The surface covered by the binder is a strand-rich face of the target, RNA 2',3'-cyclic phosphodiesterase from Parcubacteria group. Greasy and aromatic side chains lie along the strands, and the loops around them carry many charged groups, mostly arginine and lysine. A binder here has to fill the greasy middle and answer the positive rim.

Target sequence: MNSKRLFIALNLPTEAKAELVRLIDDLRTGRTGVKWCQEENLHLTLHFLGYMGDDQADQVKLLAQSLSGKFGQIQFNFGYLGGFPNLARPRVIFVEFEQIGSKSIYKLQQLLGQGLAKLNLAVDQRPWQSHITLGRVKDYSRAPVKIAKKNLNISQKHFVISTFDLMESQLKPTGAEYFKVASYNL
Starting binder sequence: MKKKDYKELKKLAKKLIKVAKKVLKNKEYDKKLDKEFNKLKEALAEQLKKYVKNEYEIYQFIYYLGKELKFGQVEMDDFQDAVEDYLRELKKAQ

Predicted starting complex, target first:
Amino acid sequence: MNSKRLFIALNLPTEAKAELVRLIDDLRTGRTGVKWCQEENLHLTLHFLGYMGDDQADQVKLLAQSLSGKFGQIQFNFGYLGGFPNLARPRVIFVEFEQIGSKSIYKLQQLLGQGLAKLNLAVDQRPWQSHITLGRVKDYSRAPVKIAKKNLNISQKHFVISTFDLMESQLKPTGAEYFKVASYNL
Amino acid sequence: MKKKDYKELKKLAKKLIKVAKKVLKNKEYDKKLDKEFNKLKEALAEQLKKYVKNEYEIYQFIYYLGKELKFGQVEMDDFQDAVEDYLRELKKAQ
Repeated sequence: MNSKRLFIALNLPTEAKAELVRLIDDLRTGRTGVKWCQEENLHLTLHFLGYMGDDQADQVKLLAQSLSGKFGQIQFNFGYLGGFPNLARPRVIFVEFEQIGSKSIYKLQQLLGQGLAKLNLAVDQRPWQSHITLGRVKDYSRAPVKIAKKNLNISQKHFVISTFDLMESQLKPTGAEYFKVASYNL
Repeated sequence: MKKKDYKELKKLAKKLIKVAKKVLKNKEYDKKLDKEFNKLKEALAEQLKKYVKNEYEIYQFIYYLGKELKFGQVEMDDFQDAVEDYLRELKKAQ
């Protein structure tokens, strides 16, 4: 089978990733039971696509191209620290992605979803939530699970994203490795 | 928590975990299996509403786990442990 595991994402600019690395470093103390995301893997997922052959991947590329250039650059900052299912005992620790001045990223995500559905590809019908995964709890005995809500100072800066990307995920024994397959202007 | 409710939650979780193993094993999209997985997630969410006041918390838990597992961003052992741990902690809190 010549299939690749694909997803569509916004890759964060270097300065934004640096802010998240500082946040992760603060959170890492006393939480050795958490597997924290590597800087290069920090991203905002728009859609998980799953395994696809070349023909399906080509159809996704055509869909993405049809939406290219329709949204303009996205300005954003980071919102609150969060956790799934909650901050008291999270399995996943994340930070919110907050677009400044517009909600057009939700429209992009919605239009991509509609196109994927027309291609008979899996699409989650539930409302999408913009978040960036920071880490996953692996061992609660070595991870104080309660994370207090805090007003994060990392959101004072505005950041800009100009592209959305088709990405490949390769699962390795050491974790997932991500590769950019194609890039499209917002 | 009522004994019958906890038994029902565990029954749904067991079914969900079984279907999740099939989802992770597949290398191709299976519409019937995806529909079954989603049905079980909604059934579990509905039962959790009896005991979890913050429905957004239920949604985030089910949404995240379902998405991350289906696309290989959560290992099967992590998924099973997360579901079982959540139910165990919920029972303790009642």

The binder is a 94-residue helical minibinder. In the starting model its third helix crosses the middle of the site: binder F71 lies against target F48, L49 and G50, binder Y64 against F84 and V92, and binder E68 pairs with R136. The fourth helix runs along the rim, with binder D78 facing K138 and binder D85 and E89 facing R89. Both the structures and the outcomes below are computed, not measured: each edit's effect was inferred from how a structure prediction model scored the interface. Every candidate carried its edit on the current lead, which at first was the starting design.

### Candidate 1: D78W

With D78W in place, binding to the target was predicted to be weaker than for the current lead. D78, on the binder's fourth helix, had formed a salt bridge with target K138. The model gave no reliable placement for the variant, so its new contacts are unknown. A likely reason is charge: tryptophan cannot replace the acid that paired with this lysine. The lead kept D78.

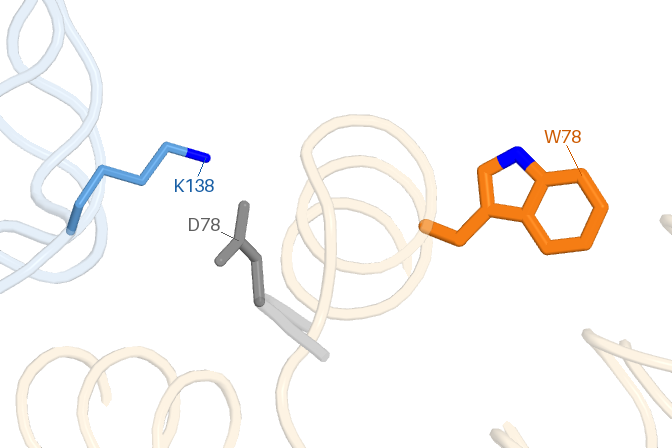
Close-up of D78W laid onto the earlier design's pose, with the old side chain in gray, the new one in orange and target K138 in blue. Throughout, dashed lines are the polar contacts of just the one model drawn; the description keeps to bonds found in a majority of the models.

### Candidate 2: F71I

The prediction for F71I was that the binder plausibly binds the target worse. F71 sits near the end of the binder's third helix, where its ring covered target F48, L49 and G50 and its backbone hydrogen-bonded to R5. The variant's pose was too uncertain to read contacts from. Isoleucine is still greasy, so the loss may reflect its smaller size and missing aromatic ring beside F48. The lead kept F71.

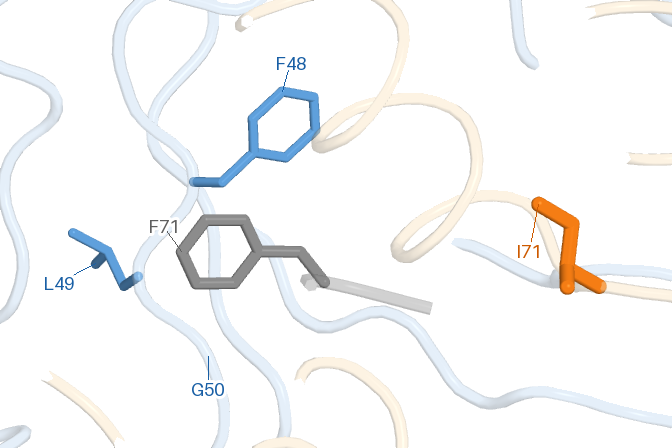
Close-up of F71I laid onto the earlier design's pose, with target F48, L49 and G50 drawn.

### Candidate 3: F61Y

Predicted affinity for the F61Y variant stayed about the same. Binder F61, on the third helix, rested against target P85, and tyrosine did likewise. Elsewhere, the backbone of binder K27 gained a hydrogen bond to S3. The two side chains share an aromatic ring, which probably explains why the added hydroxyl mattered so little. The edit was not carried forward, so the lead kept F61.

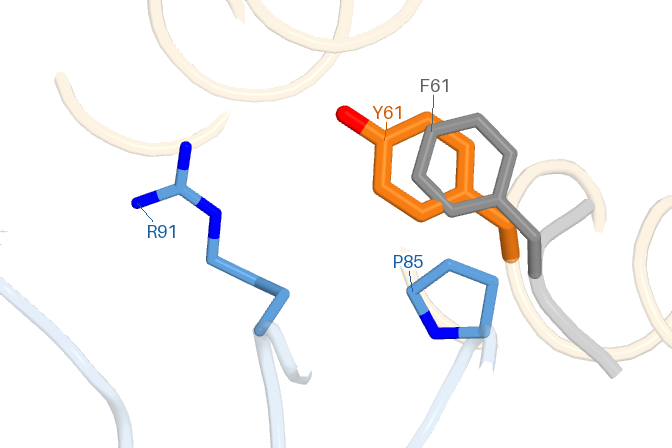
Close-up of F61Y, with target P85 and R91 drawn.

### Candidate 4: E57L

With E57L in place, the binder was predicted to bind less well than the current lead. E57, on the third helix, lay against target P85 and N86 and hydrogen-bonded to N86. No trustworthy pose came back for the leucine version. Leucine could still cover the proline, but it has no polar group to offer N86, which may be what cost it. The lead kept E57.

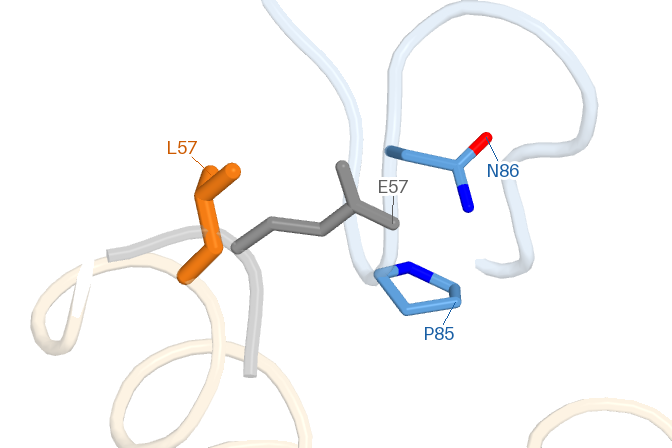
Close-up of E57L, with target P85 and N86 drawn.

### Candidate 5: E57H

The prediction for E57H, at the same binder position, was again that the binder plausibly binds the target worse. The starting contacts were those just described: P85 and N86, with a hydrogen bond to N86. This variant's pose was also unreliable. Histidine can hydrogen-bond, so lost polarity alone does not cover both results; what leucine and histidine both lack is glutamate's full negative charge, which may matter here. The lead kept E57.

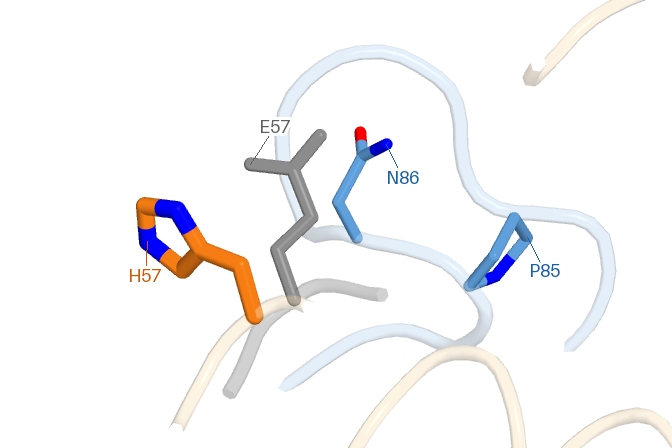
Close-up of E57H, with target P85 and N86 drawn.

### Candidate 6: K31Y

Predicted affinity for the K31Y variant went up by a large margin. K31, on the binder's second helix, had made no lasting contact with the target. Y31 settled against target N120, L121 and A122. Nearby, binder Y29 gained contacts with Q56 and L121, and the backbone of K27 a hydrogen bond to S3, while D78 lost its packing against K138. The likely reason is that a broad aromatic side chain put an idle position to work on this loop. K31Y was carried forward as the new lead.

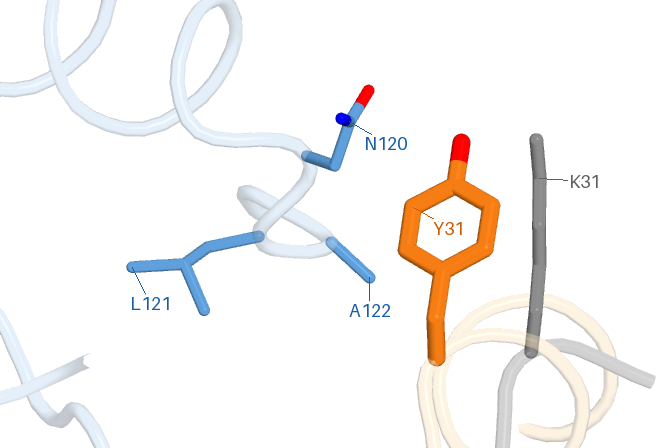
Close-up of K31Y, with target N120, L121 and A122 drawn.

### Candidate 7: K70E

With K70E in place, binding was predicted to be weaker than for the current lead. K70, on the third helix, had lain along target F48. In the variant the whole pose shifted: the backbone of E70 hydrogen-bonded to R5, and F71 gained contacts with R5 and S169, but K27 lost Y51, and Y29 lost Q56 and L121. The side chain's charge was reversed, yet the contacts do not show that charge itself was at fault; the loosened loop contacts are the clearer clue. The lead kept K70.

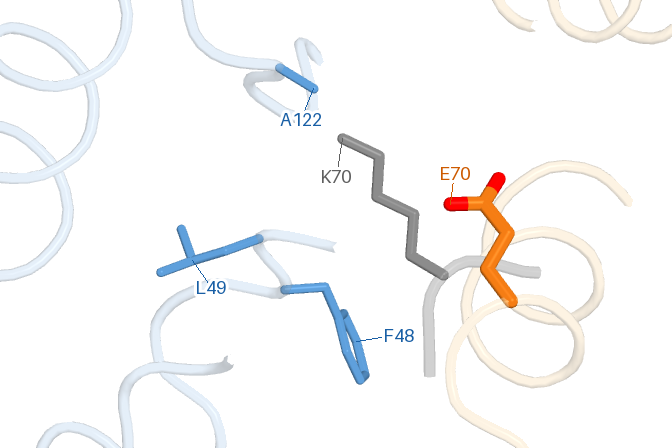
Close-up of K70E, with target F48, L49 and A122 drawn.

### Candidate 8: N26W

The prediction for N26W was that the binder plausibly binds the target worse. N26, in the loop before the second helix, only grazed target Y51. W26 lay firmly against Y51, but binder K27 lost its own contact there, Y29 lost Q56 and Y31 lost L121. The bulky ring probably gained one contact by disturbing its neighbors. The lead kept N26.

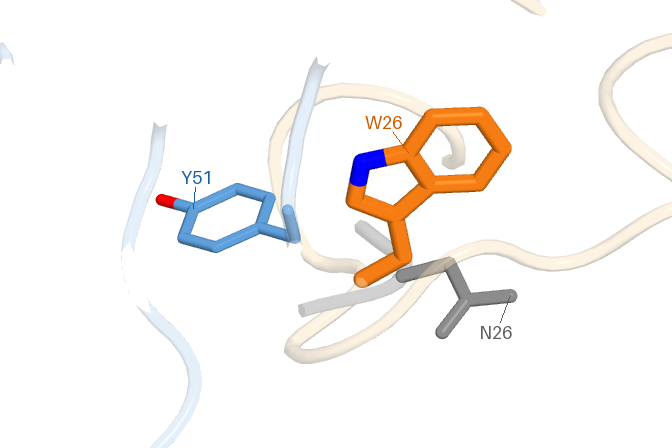
Close-up of N26W, with target Y51 drawn.

### Candidate 9: G72M

Predicted affinity for the G72M variant went down by a large margin. G72, in the loop just after the third helix, came only lightly near target R5 and L171. The model could not place the variant with confidence. Glycine has no side chain, so methionine's added bulk may not fit this close to the target. The lead kept G72.

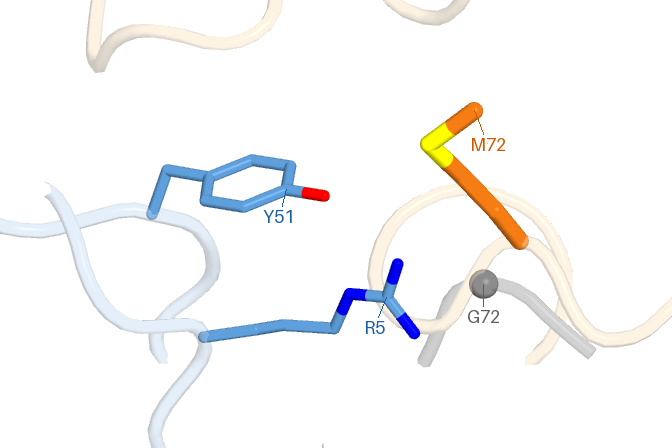
Close-up of G72M, with target R5 and Y51 drawn.

### Candidate 10: K67A

With K67A in place, binding to the target was predicted to be stronger than for the current lead. K67, on the third helix, had touched target F48 and H131 and hydrogen-bonded to T133, but it also sat close to R136, another positive charge. A67 kept only the contact with F48. Binder Y29 gained a hydrogen bond to the backbone of N120, and D85 a salt bridge with R91. Relief of the repulsion near R136 may have outweighed the lost contacts. K67A was carried forward on top of K31Y.

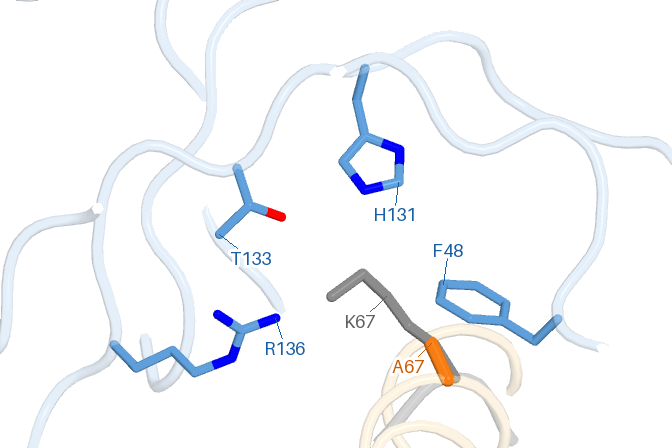
Close-up of K67A, with target F48, H131, T133 and R136 drawn.

### Candidate 11: I62A

The prediction for I62A was that the binder plausibly binds the target worse. I62, on the third helix, had covered part of target R126; the alanine hardly reached it. Binder F61 also lost P85, although D78 regained its salt bridge with K138. The simplest reading is that alanine is too small to cover R126. The lead kept I62.

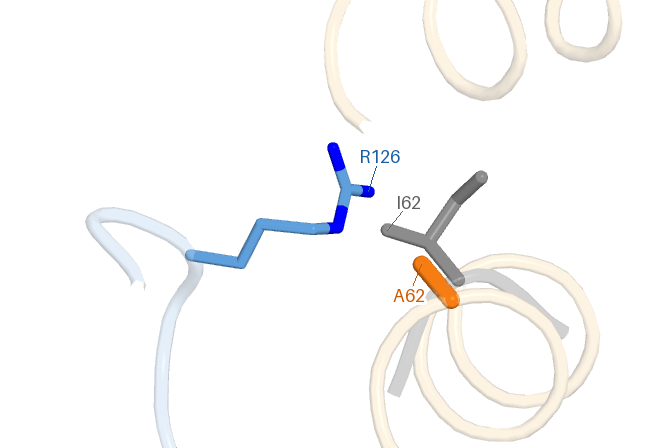
Close-up of I62A, with target R126 drawn.

### Candidate 12: Y29H

Predicted affinity for the Y29H variant went down. Y29, in the loop leading to the second helix, had touched target M52, Q56 and L121 and hydrogen-bonded to the backbone of N120. H29 kept only Q56. New polar contacts appeared elsewhere, from binder Q73 to R136 and D78 to K138, but did not make up the difference. Histidine's smaller ring probably covers less of this patch. The lead kept Y29.

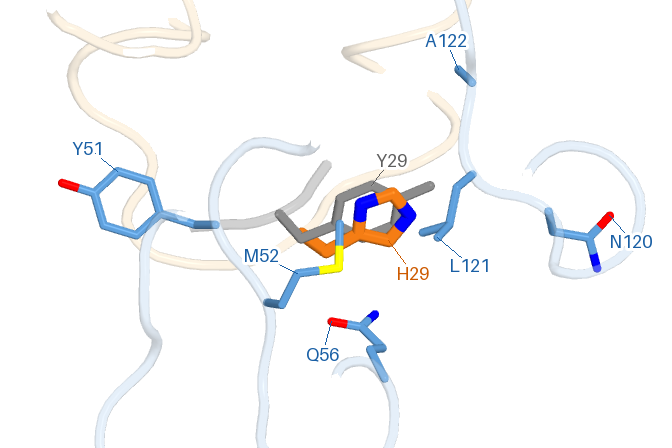
Close-up of Y29H, with target Y51, M52, Q56, N120, L121 and A122 drawn.

### Candidate 13: Y63F

With Y63F in place, the binder was predicted to bind more strongly than the current lead. Y63, on the third helix, had lain against target F48 and H131; F63 lay against D124 instead. Binder F71 gained G50 and D78 a salt bridge with K138, while K41 lost its salt bridge with D124. The edit removes only a hydroxyl, and these mixed changes do not plainly explain the gain. Y63F was carried forward, joining K31Y and K67A.

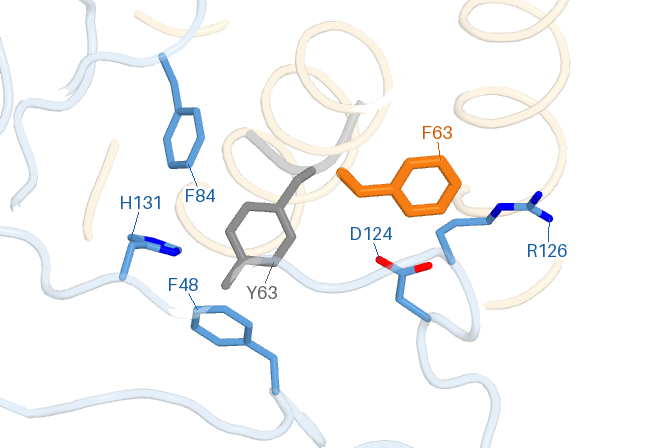
Close-up of Y63F, with target F48, F84, D124, R126 and H131 drawn.

### Candidate 14: Y59Q

The prediction for Y59Q was that the binder plausibly binds the target worse. Y59, on the third helix, had lain over target R126, and the glutamine scarcely met it. Binder E57 lost P85 and F61 lost F84, though K41 regained its salt bridge with D124. Glutamine is polar but has no ring, and the flat aromatic surface is probably what R126 misses. The lead kept Y59.

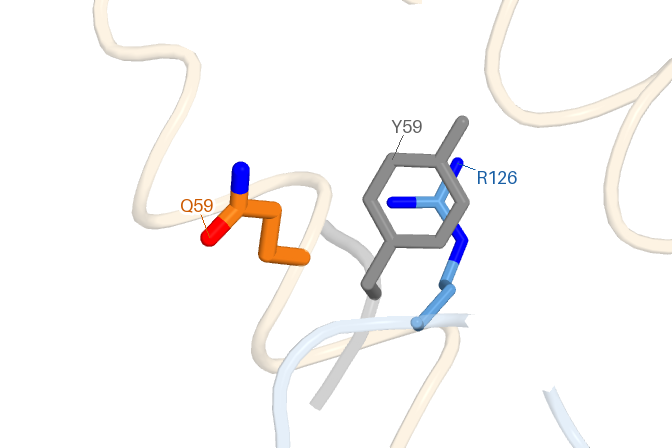
Close-up of Y59Q, with target R126 drawn.

### Candidate 15: F61I

Predicted affinity for the F61I variant went down by a large margin. In the current lead, F61 touched both target F84 and P85; I61 kept only P85. Binder Y29 lost its hydrogen bond to the backbone of N120, Y31 lost N120, and N38 lost its hydrogen bond to the backbone of A122. Tyrosine had been neutral here in the starting design, so the aromatic ring is probably what this position needs. The lead kept F61.

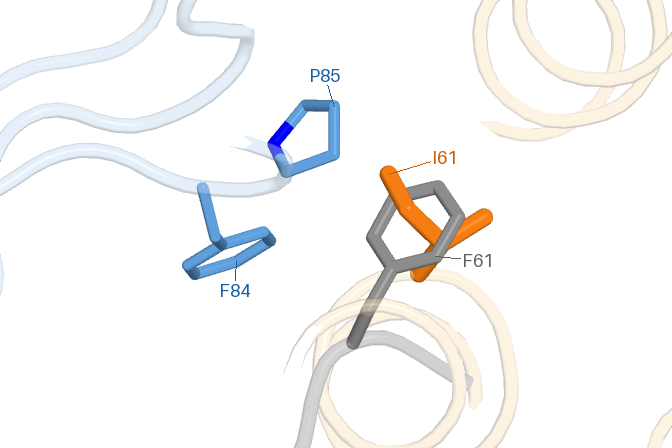
Close-up of F61I, with target F84 and P85 drawn.

### The final design and what this target wants

The best design overall was the starting sequence with K31Y + K67A + Y63F, predicted to bind far better than the start.

Final binder sequence: MKKKDYKELKKLAKKLIKVAKKVLKNKEYDYKLDKEFNKLKEALAEQLKKYVKNEYEIYQFIFYLGAELKFGQVEMDDFQDAVEDYLRELKKAQ

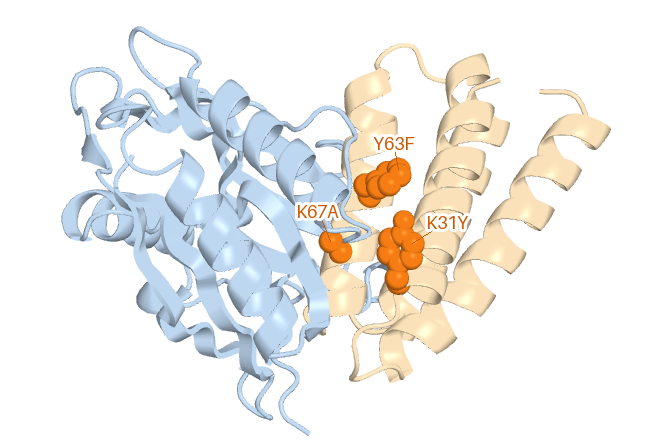
The whole final complex, with the target in pale blue, the binder in pale orange and the side chains that differ from the start as orange spheres.

The predictions favor an aromatic center on the binder's third helix. Position 71 wants phenylalanine against the strand residues around F48, and position 61 wants a ring, phenylalanine or tyrosine, near F84 and P85. Next to R126, tyrosine at 59 and isoleucine at 62 did better than the glutamine and alanine tried there. Position 63 favored phenylalanine over tyrosine, for reasons the contacts leave open.

Tyrosines at 29 and 31 suit the target's 120 to 122 loop, and position 31 gave the largest predicted gain. On the rim, the predictions favor acids: aspartate at 78 facing K138 and glutamate at 57 near P85 and N86, though the failed variants there had no reliable poses to explain them.

Some things are best avoided: a lysine at 67, close to R136; bulk at 72, where glycine was much preferred to methionine; and tryptophan at 26, which disturbed its neighbors. Lysine at 70 was preferred to glutamate, so adding acids near the positive rim is not a safe rule at every position.